The binder covered a mostly helical face of FliS, a bacterial flagellar export chaperone, where hydrophobic side chains lay among polar ones and flanking loops.

Target sequence: MSNPYASSAGNAYRETEILSATPGRLVVLTFDGLLAALARARVGITMGNDDVRIAGFDKARLMLGELLAALDVERGGDIARQLSGLYVFLLSELVTLGVRPDVATLDRITGIVRELRDAFHQIADTPRREVA

Starting binder: MIAKKLYKFLSEEQKKIAEEIYKEIKEEYGDKISDDAILAELILYIAQFPGLNASEYIELLKQ

In silico complex, binder last:
């Protein structure tokens, strides 16, 4: 954030920082924010609290937008386009839920998000075999 | 699993890299990590950071 050479090599610096930091950790934190926002929206639906519901869905859309921004659709080929399509589908479902709340649909969306979240950092968190 | 559904969208070059990564991760981790977990995490990194070689992806996966 306070890195003085970000302005002169911004794109290359961001790629290096992402690769040298914990890119999976960053994505996991974003997924966790999305899941927390969906859980907040669920509470809003079940308690009949529109303010809580709307705030939850607004935050969820912001978090999902961050996940979309992380994809390299230009260079990633069909796999990046497919994942982008999944995230766009999830965004469309969140818009529909904002108009017509439905706990069953929300729970299904939450399950998809959780499956994606659980894929990250698994290798880094797994103990290695002692001898290889 | 979402990863199995997405595998078919990898290019042939990406599949070759994925097979190299799979072999090395299984050799190092054995049965402690599932095939689905390796595939899912790898696909997500390829979608975000395309164009790396197998060694570079392995470094990311271990961080």
């Amino acid at each position: 954030m306070s890195n003085p050479y970000a302005s002169s090599a911004g794109n290359a610096y961001r790629e290096t920082e992402i690769l040298s930091a914990t890119p999976g950790r960053l994505v996991v934190l974003t997924f966790d924010g999305l899941l927390a926002a969906l859980a907040r929206a669920r509470v809003g639906i079940t308690m009949g609290n529109d303010d809580v519901r709307i705030a939850g869905f607004d935050k969820a859309r912001l978090m999902l937008g961050e996940l979309l921004a992380a994809l390299d659709v230009e260079r990633g080929g069909d796999i990046a386009r497919q994942l982008s399509g999944l995230y766009v589908f999830l965004l469309s479902e969140l818009v529909t839920l904002g108009v017509r709340p439905d706990v069953a649909t929300l729970d299904r969306i939450t399950g998809i998000v959780r499956e994606l979240r659980d894929a990250f950092h698994q290798i880094a968190d797994t103990p290695r075999r002692e001898v290889a | 699993m979402i990863a199995k559904k997405l595998y078919k969208f990898l290019s042939e070059e990406q599949k070759k890299i994925a097979e190299e990564i799979y072999k090395e991760i299984k050799e190092e981790y054995g049965d402690k990590i599932s095939d689905d977990a390796i595939l899912a995490e790898l696909i997500l990194y390829i979608a975000q950071f395309p164009g790396l070689n197998a060694s570079e992806y392995i470094e990311l996966l271990k961080q």

All structures here were computed, and each effect on binding came from a calculated assessment of the interface rather than an experiment. Each mutant was compared with the parent sequence, the best design up to that point. Substituted residues belong to the binder, and the partners they touched belong to FliS.

The first mutant combined Ile2Leu, Lys32Asp and Pro50Ala. Ile2, in helix 1, had touched Glu115 and Leu116, loop residue Lys32 had met Pro127, and Pro50 had rested against the loop bearing Asp72, Arg75 and Gly76. The mutant scored far below the parent sequence and could not be placed reliably on FliS. Losing proline's rigidity may have loosened a contact loop, but this mutant alone could not assign blame.

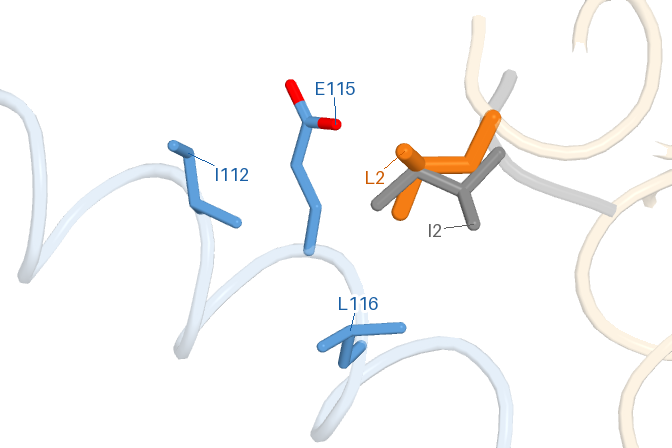
Ile2Leu near the target's Glu115 and Leu116, with the old side chain gray, the new one orange and target residues blue. The close-ups each come from a single predicted structure, whose polar contacts are dashed; some don't hold up in repeat predictions, and the text doesn't count them.

Glu27Met, Glu41Ile and Lys62Arg came next. Glu27 had made a backbone hydrogen bond to Arg129, and Lys62 had grazed Ala124. Glu41, in helix 3, had lain against Ala119 and Phe120 and hydrogen-bonded to the backbone from His121 to Ile123. The modelled interface improved, and this became the parent sequence. Ile41 gave up those bonds but retained Ala119, Phe120 and Ile123, a patch that plausibly suited a hydrocarbon better than a partly buried charge. Met27 had no steady partner, Arg62 brushed Arg128, and the binder's Ser34 gained hydrogen bonds to Gln122, so the credit could not be divided.

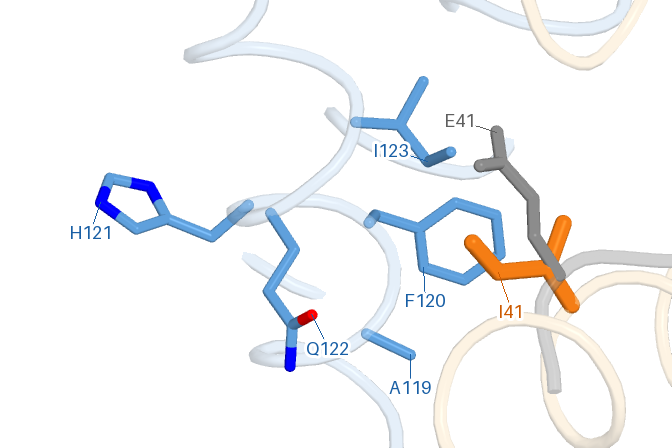
Glu41Ile beside target residues Ala119 through Ile123.

Lys8Pro altered a helix 1 residue with no regular partner, while Leu60Met replaced a helix 4 contact with Pro23. The pair was predicted to be beneficial and was carried forward. Met60 lay against Gly24 and Pro8 stayed clear of FliS, changes too small to explain the gain.

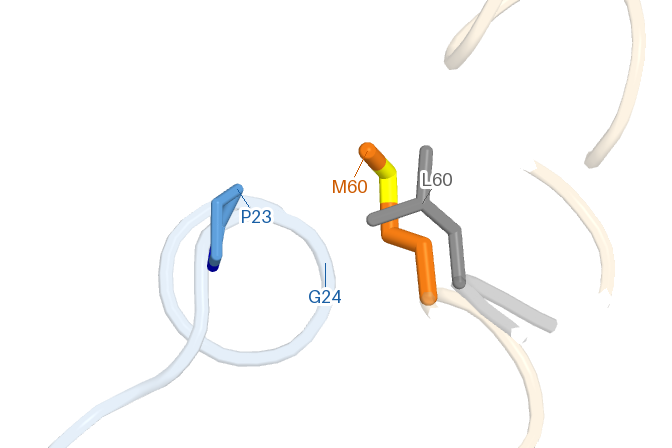
Leu60Met near the target's Pro23 and Gly24.

Phe9Leu, Ile43Arg and Gln48Tyr were tried together. Phe9 had covered Asp78, Ile79 and Gln82, while in helix 3 Ile43 had touched Ile79 and Leu83, and Gln48 had met Ala70 and Leu71. This mutant was expected to be a much weaker binder. Leu9 lost a backbone bond to Ile79, and Arg43 lost Leu83. Tyr48 reached further, hydrogen-bonding to Tyr87 and the Leu67 backbone, yet the cost of a charge beside hydrophobic Ile79, or of fitting the ring, may have outweighed those additions.

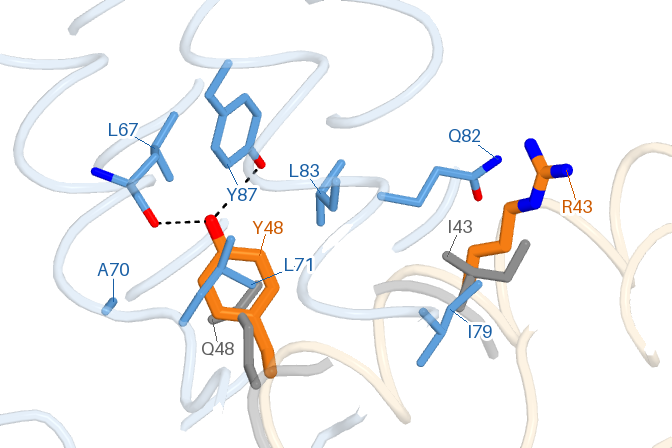
Gln48Tyr and Ile43Arg with the target's Leu67, Leu71, Ile79, Leu83 and Tyr87.

Ala37Val, Leu44Phe and Ile46Leu all fell in helix 3. Ala37 had faced Ala119 and Gln122, Leu44 had nestled among Phe31, Leu83 and Phe120, and Ile46 had only skimmed Ile79. The mutant came out behind in the prediction. Phe44 added Val27 and the other two kept their partners, but the binder's Tyr45 lost Gly24, suggesting that extra bulk had nudged the helix.

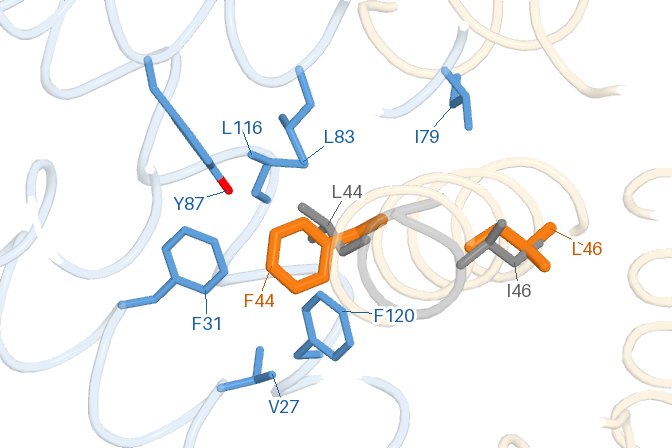
Leu44Phe and Ile46Leu near the target's Val27, Phe31, Ile79, Leu83 and Phe120.

Ile43Met changed the contact with Ile79 and Leu83, and Phe49Lys replaced a loop residue lying on Pro23 and Val27. The modelled interface deteriorated sharply. Met43 retained only Ile79, and Lys49 found no lasting partner. Both hydrophobic patches thus lost cover, a likely source of the decline.

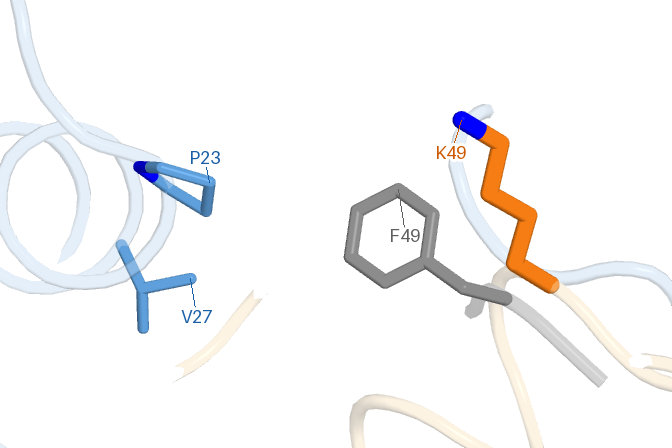
Phe49Lys beside the target's Pro23 and Val27.

Ile33Val shortened a loop residue touching Gln122, Ile123 and Thr126, while Leu44Gln put an amide among Phe31, Leu83 and Phe120. The combination was predicted to be neutral, so the parent sequence stayed. Val33 kept the same partners. Gln44 touched Val27 and Phe120 and hydrogen-bonded to Tyr87, which perhaps repaid its lost contacts with Phe31 and Leu83.

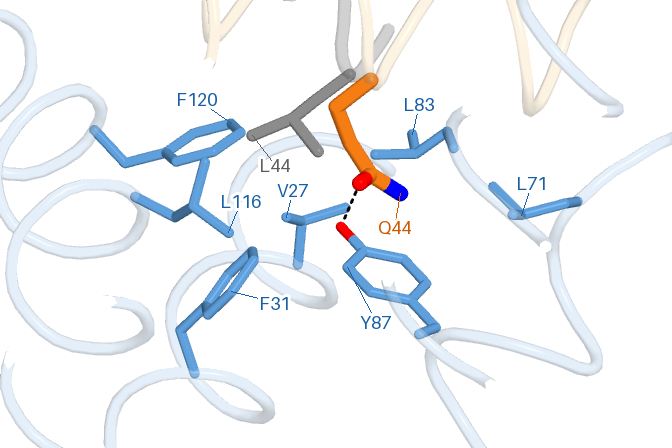
Leu44Gln among the target's Val27, Phe31, Leu83, Tyr87 and Phe120.

Another mutant carried Ile33Tyr, Ile43Phe and Gln63Ser. The isoleucines had met the Ile123 and Ile79 patches respectively, and the terminal Gln63 had touched Thr22. It fell far behind in the prediction, with no dependable binding arrangement. Aromatic rings may have been too large for sites that had accommodated isoleucine.

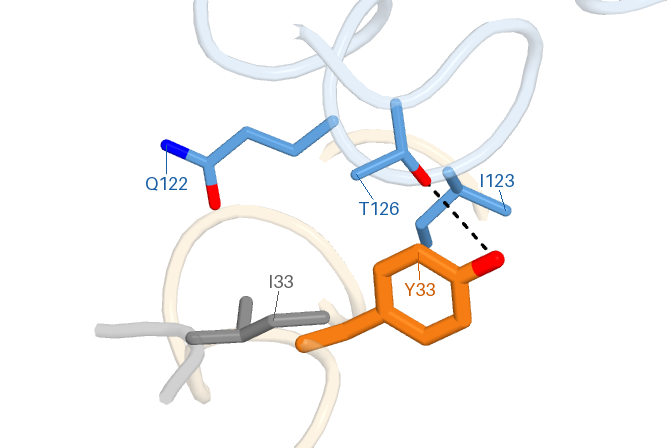
Ile33Tyr near the target's Gln122, Ile123 and Thr126.

Ala3Asn changed a residue at the fringe of Glu115, and Phe9Gln removed the ring over Asp78, Ile79 and Gln82. The mutant scored about level with the parent sequence and was not kept. Asn3 had no consistent contact, while Gln9 hydrogen-bonded to Gln82. This partly polar edge apparently accepted a polar partner in place of a ring.

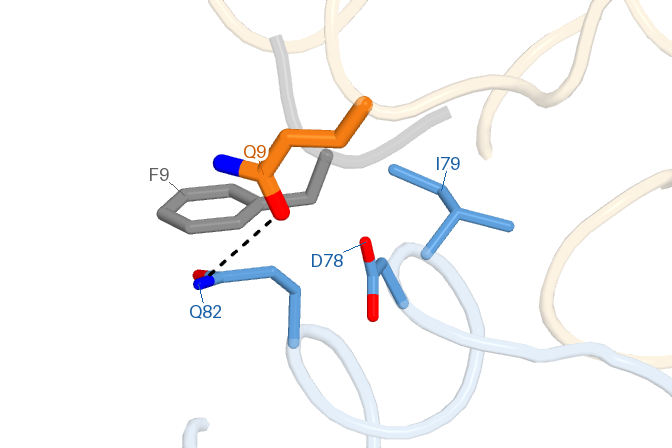
Phe9Gln beside the target's Asp78, Ile79 and Gln82.

Ala47Met, Phe49Leu and Leu61Ala followed. Ala47, at the end of helix 3, had sat against Ala80 and shared a backbone hydrogen bond with Asp72. Phe49 had covered Pro23 and Val27, and Leu61 had touched Ile123. The set was predicted to be strongly deleterious, and the model gave no trustworthy complex. Methionine could have crowded the close approach to Ala80, while the other substitutions trimmed hydrophobic contacts.

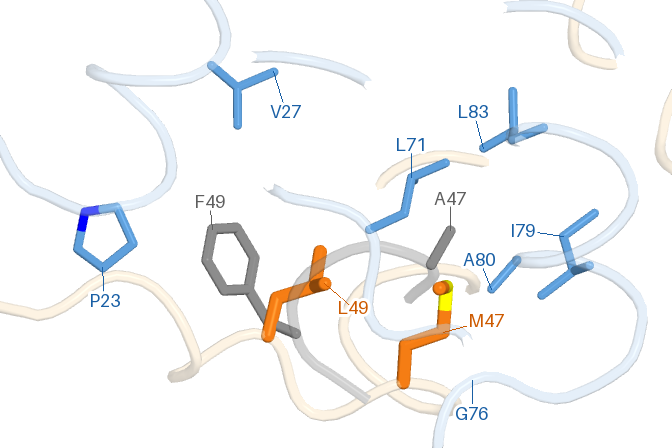
Ala47Met and Phe49Leu, overlaid on the earlier design's pose, near the target's Pro23, Val27, Ile79 and Ala80.

Leu6Met, Gln48Leu and Gly51Ala altered residues that had respectively touched Ile79 and Leu83, met Ala70 and Leu71, and glanced off Arg75. A much weaker binder was expected from the calculation. Yet Met6 added Gln82 and Leu86, and Leu48 added Val27, so the contacts did not explain the result. Strain from leucine's branch, or from replacing a flexible loop glycine, remained possible.

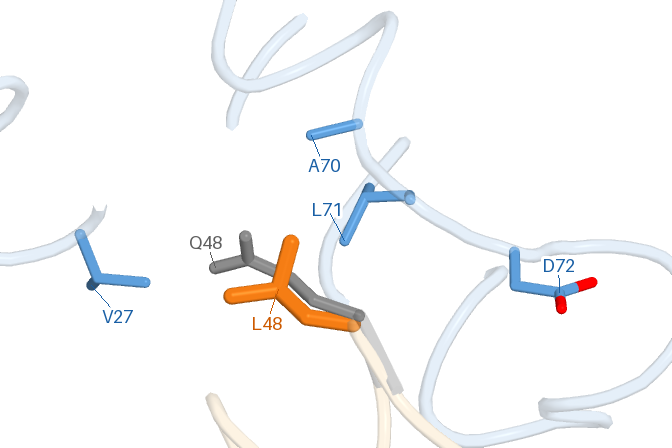
Gln48Leu near the target's Val27, Ala70, Leu71 and Asp72.

Leu10Lys replaced a loop contact with Ile79, and Met27Phe changed a helix 2 residue whose backbone, in this parent's model, bonded to Arg129. The mutant scored well below the parent sequence, by a large margin. Phe27 kept that bond, but Lys10 lay against Asp78 instead of Ile79, the binder shifted, and its Ile2 lost Glu115. Removing a hydrophobic neighbor of Ile79 may have unseated helix 1.

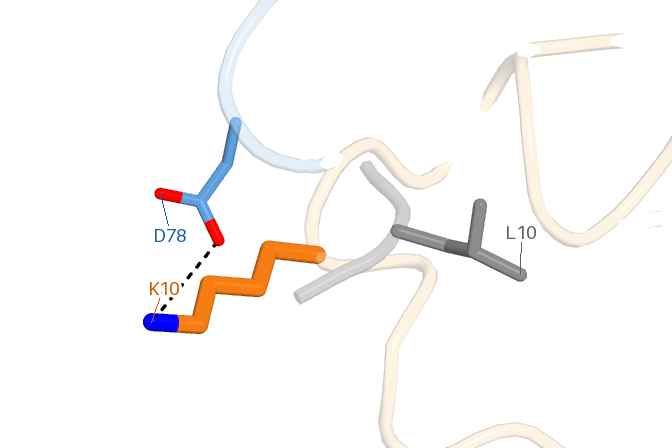
Leu10Lys beside the target's Asp78, with the old binder overlaid on the new pose.

Met27Leu, Ala37Asn and Ala47Val were then combined. Met27 had reached Arg129 through its backbone, Ala37 had faced Ala119 and Gln122, and Ala47 had abutted Ala80. The modelled interface deteriorated severely, leaving the binder's placement uncertain. Both enlargements of Ala47 had now accompanied this result, suggesting a tight space, although neither was tested alone.

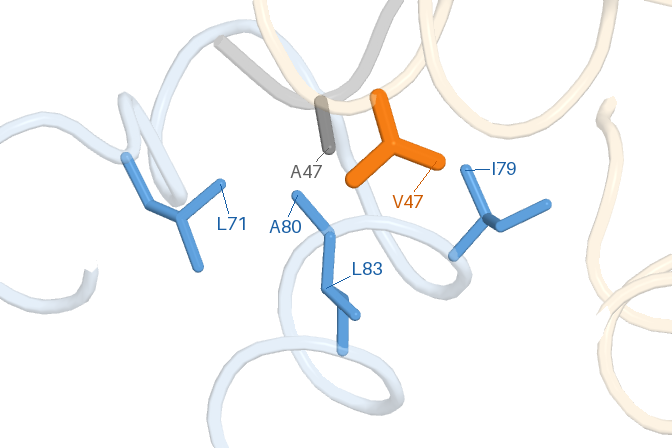
Ala47Val among the target's Leu71, Ile79, Ala80 and Leu83.

Lys32Asp returned alongside Gln48Met and Leu61Ile. Lys32 had by then been touching Thr126, Gln48 still met Ala70 and Leu71, and Leu61 met Ile123. This mutant was expected to be a stronger binder and became the parent sequence. Asp32 and Ile61 kept their partners, while Met48 lay between Val27 and Ala70. Its flexible, unbranched chain may have fitted better than tyrosine or leucine, although the contacts alone did not establish this.

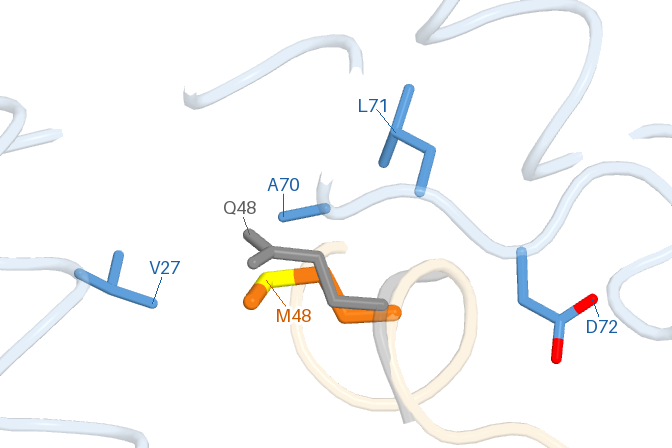
Gln48Met near the target's Val27, Ala70, Leu71 and Asp72.

Glu28Gln neutralized a helix 2 residue salt-bridged to Arg128. With it came Ala37Tyr, opposite Ala119 and Gln122, and Leu44Tyr, among Phe31, Leu83 and Phe120. The prediction put this mutant behind. The salt bridge vanished, Tyr37 lost Ala119, and Tyr44 left Phe31 to hydrogen-bond with Glu115. Either the lost charge pair or awkwardly placed rings could have been responsible.

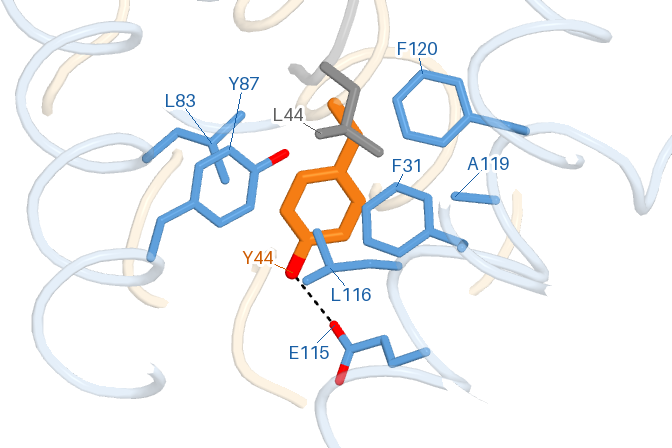
Leu44Tyr with the target's Phe31, Leu83, Glu115 and Phe120.

Ile2Leu, Asp32Lys and Ile33Val revisited residues touching, respectively, Leu86 and Glu115, Thr126, and the patch around Ile123. Together they were predicted to be neutral and were not adopted. Leu2 touched Leu86 and Leu116 and kept its backbone bond to Glu115, while the others retained their partners. The apparent tolerance at positions 2 and 32 made Pro50Ala the likeliest cause of the first mutant's decline, though the background had changed.

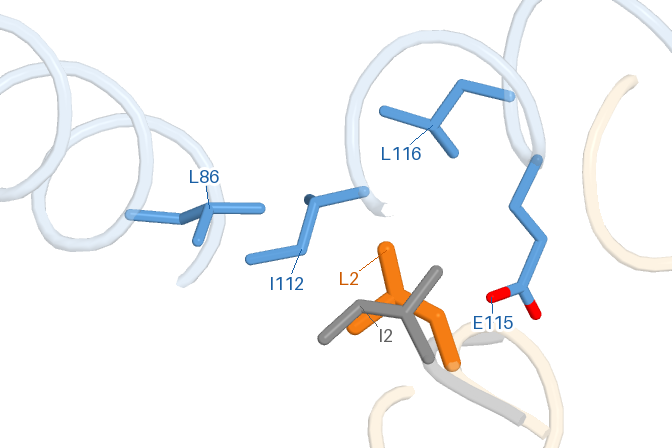
Ile2Leu near the target's Leu86, Glu115 and Leu116.

The best design overall carried Lys8Pro, Glu27Met, Lys32Asp, Glu41Ile, Gln48Met, Leu60Met, Leu61Ile and Lys62Arg. It scored far above the start, with a confidently predicted interface.

Final binder: MIAKKLYPFLSEEQKKIAEEIYKEIKMEYGDDISDDAILAILILYIAMFPGLNASEYIEMIRQ

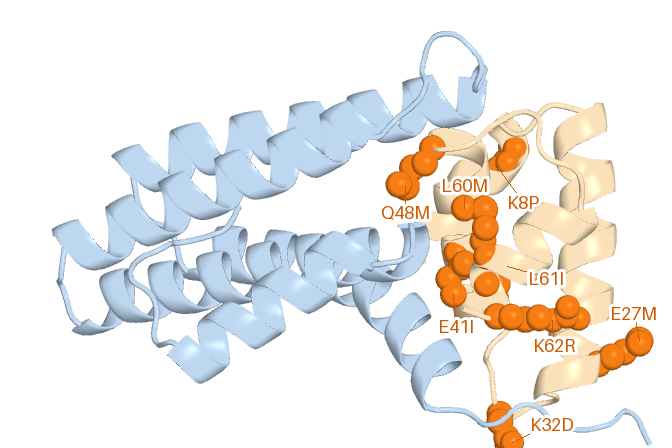
The final complex, with FliS pale blue, the binder pale orange and side chains differing from the start as orange spheres.

The predictions favored a binder that laid helix 3 along FliS with well-fitted hydrophobic side chains: isoleucine at 41 against Ala119, Phe120 and Ile123, isoleucine at 43 against Ile79, leucine at 44 among Phe31, Leu83 and Phe120, and methionine at 48 beside Val27 and Ala70. They also favored keeping the binder's Ala37 and Ala47 small, Leu10 on Ile79, Phe49 on Pro23, Pro50 against the Arg75 loop, and an acid at 28 opposite Arg128. Glutamine appeared tolerable at 9 or 44, where it found a hydrogen-bonding partner, as did valine at 33 and either charge at 32. The features to avoid, all inferred from combined substitutions, were positive charges at 10, 43 or 49, larger residues at 37 or 47, and aromatic rings at 33, 43, 44 or 48.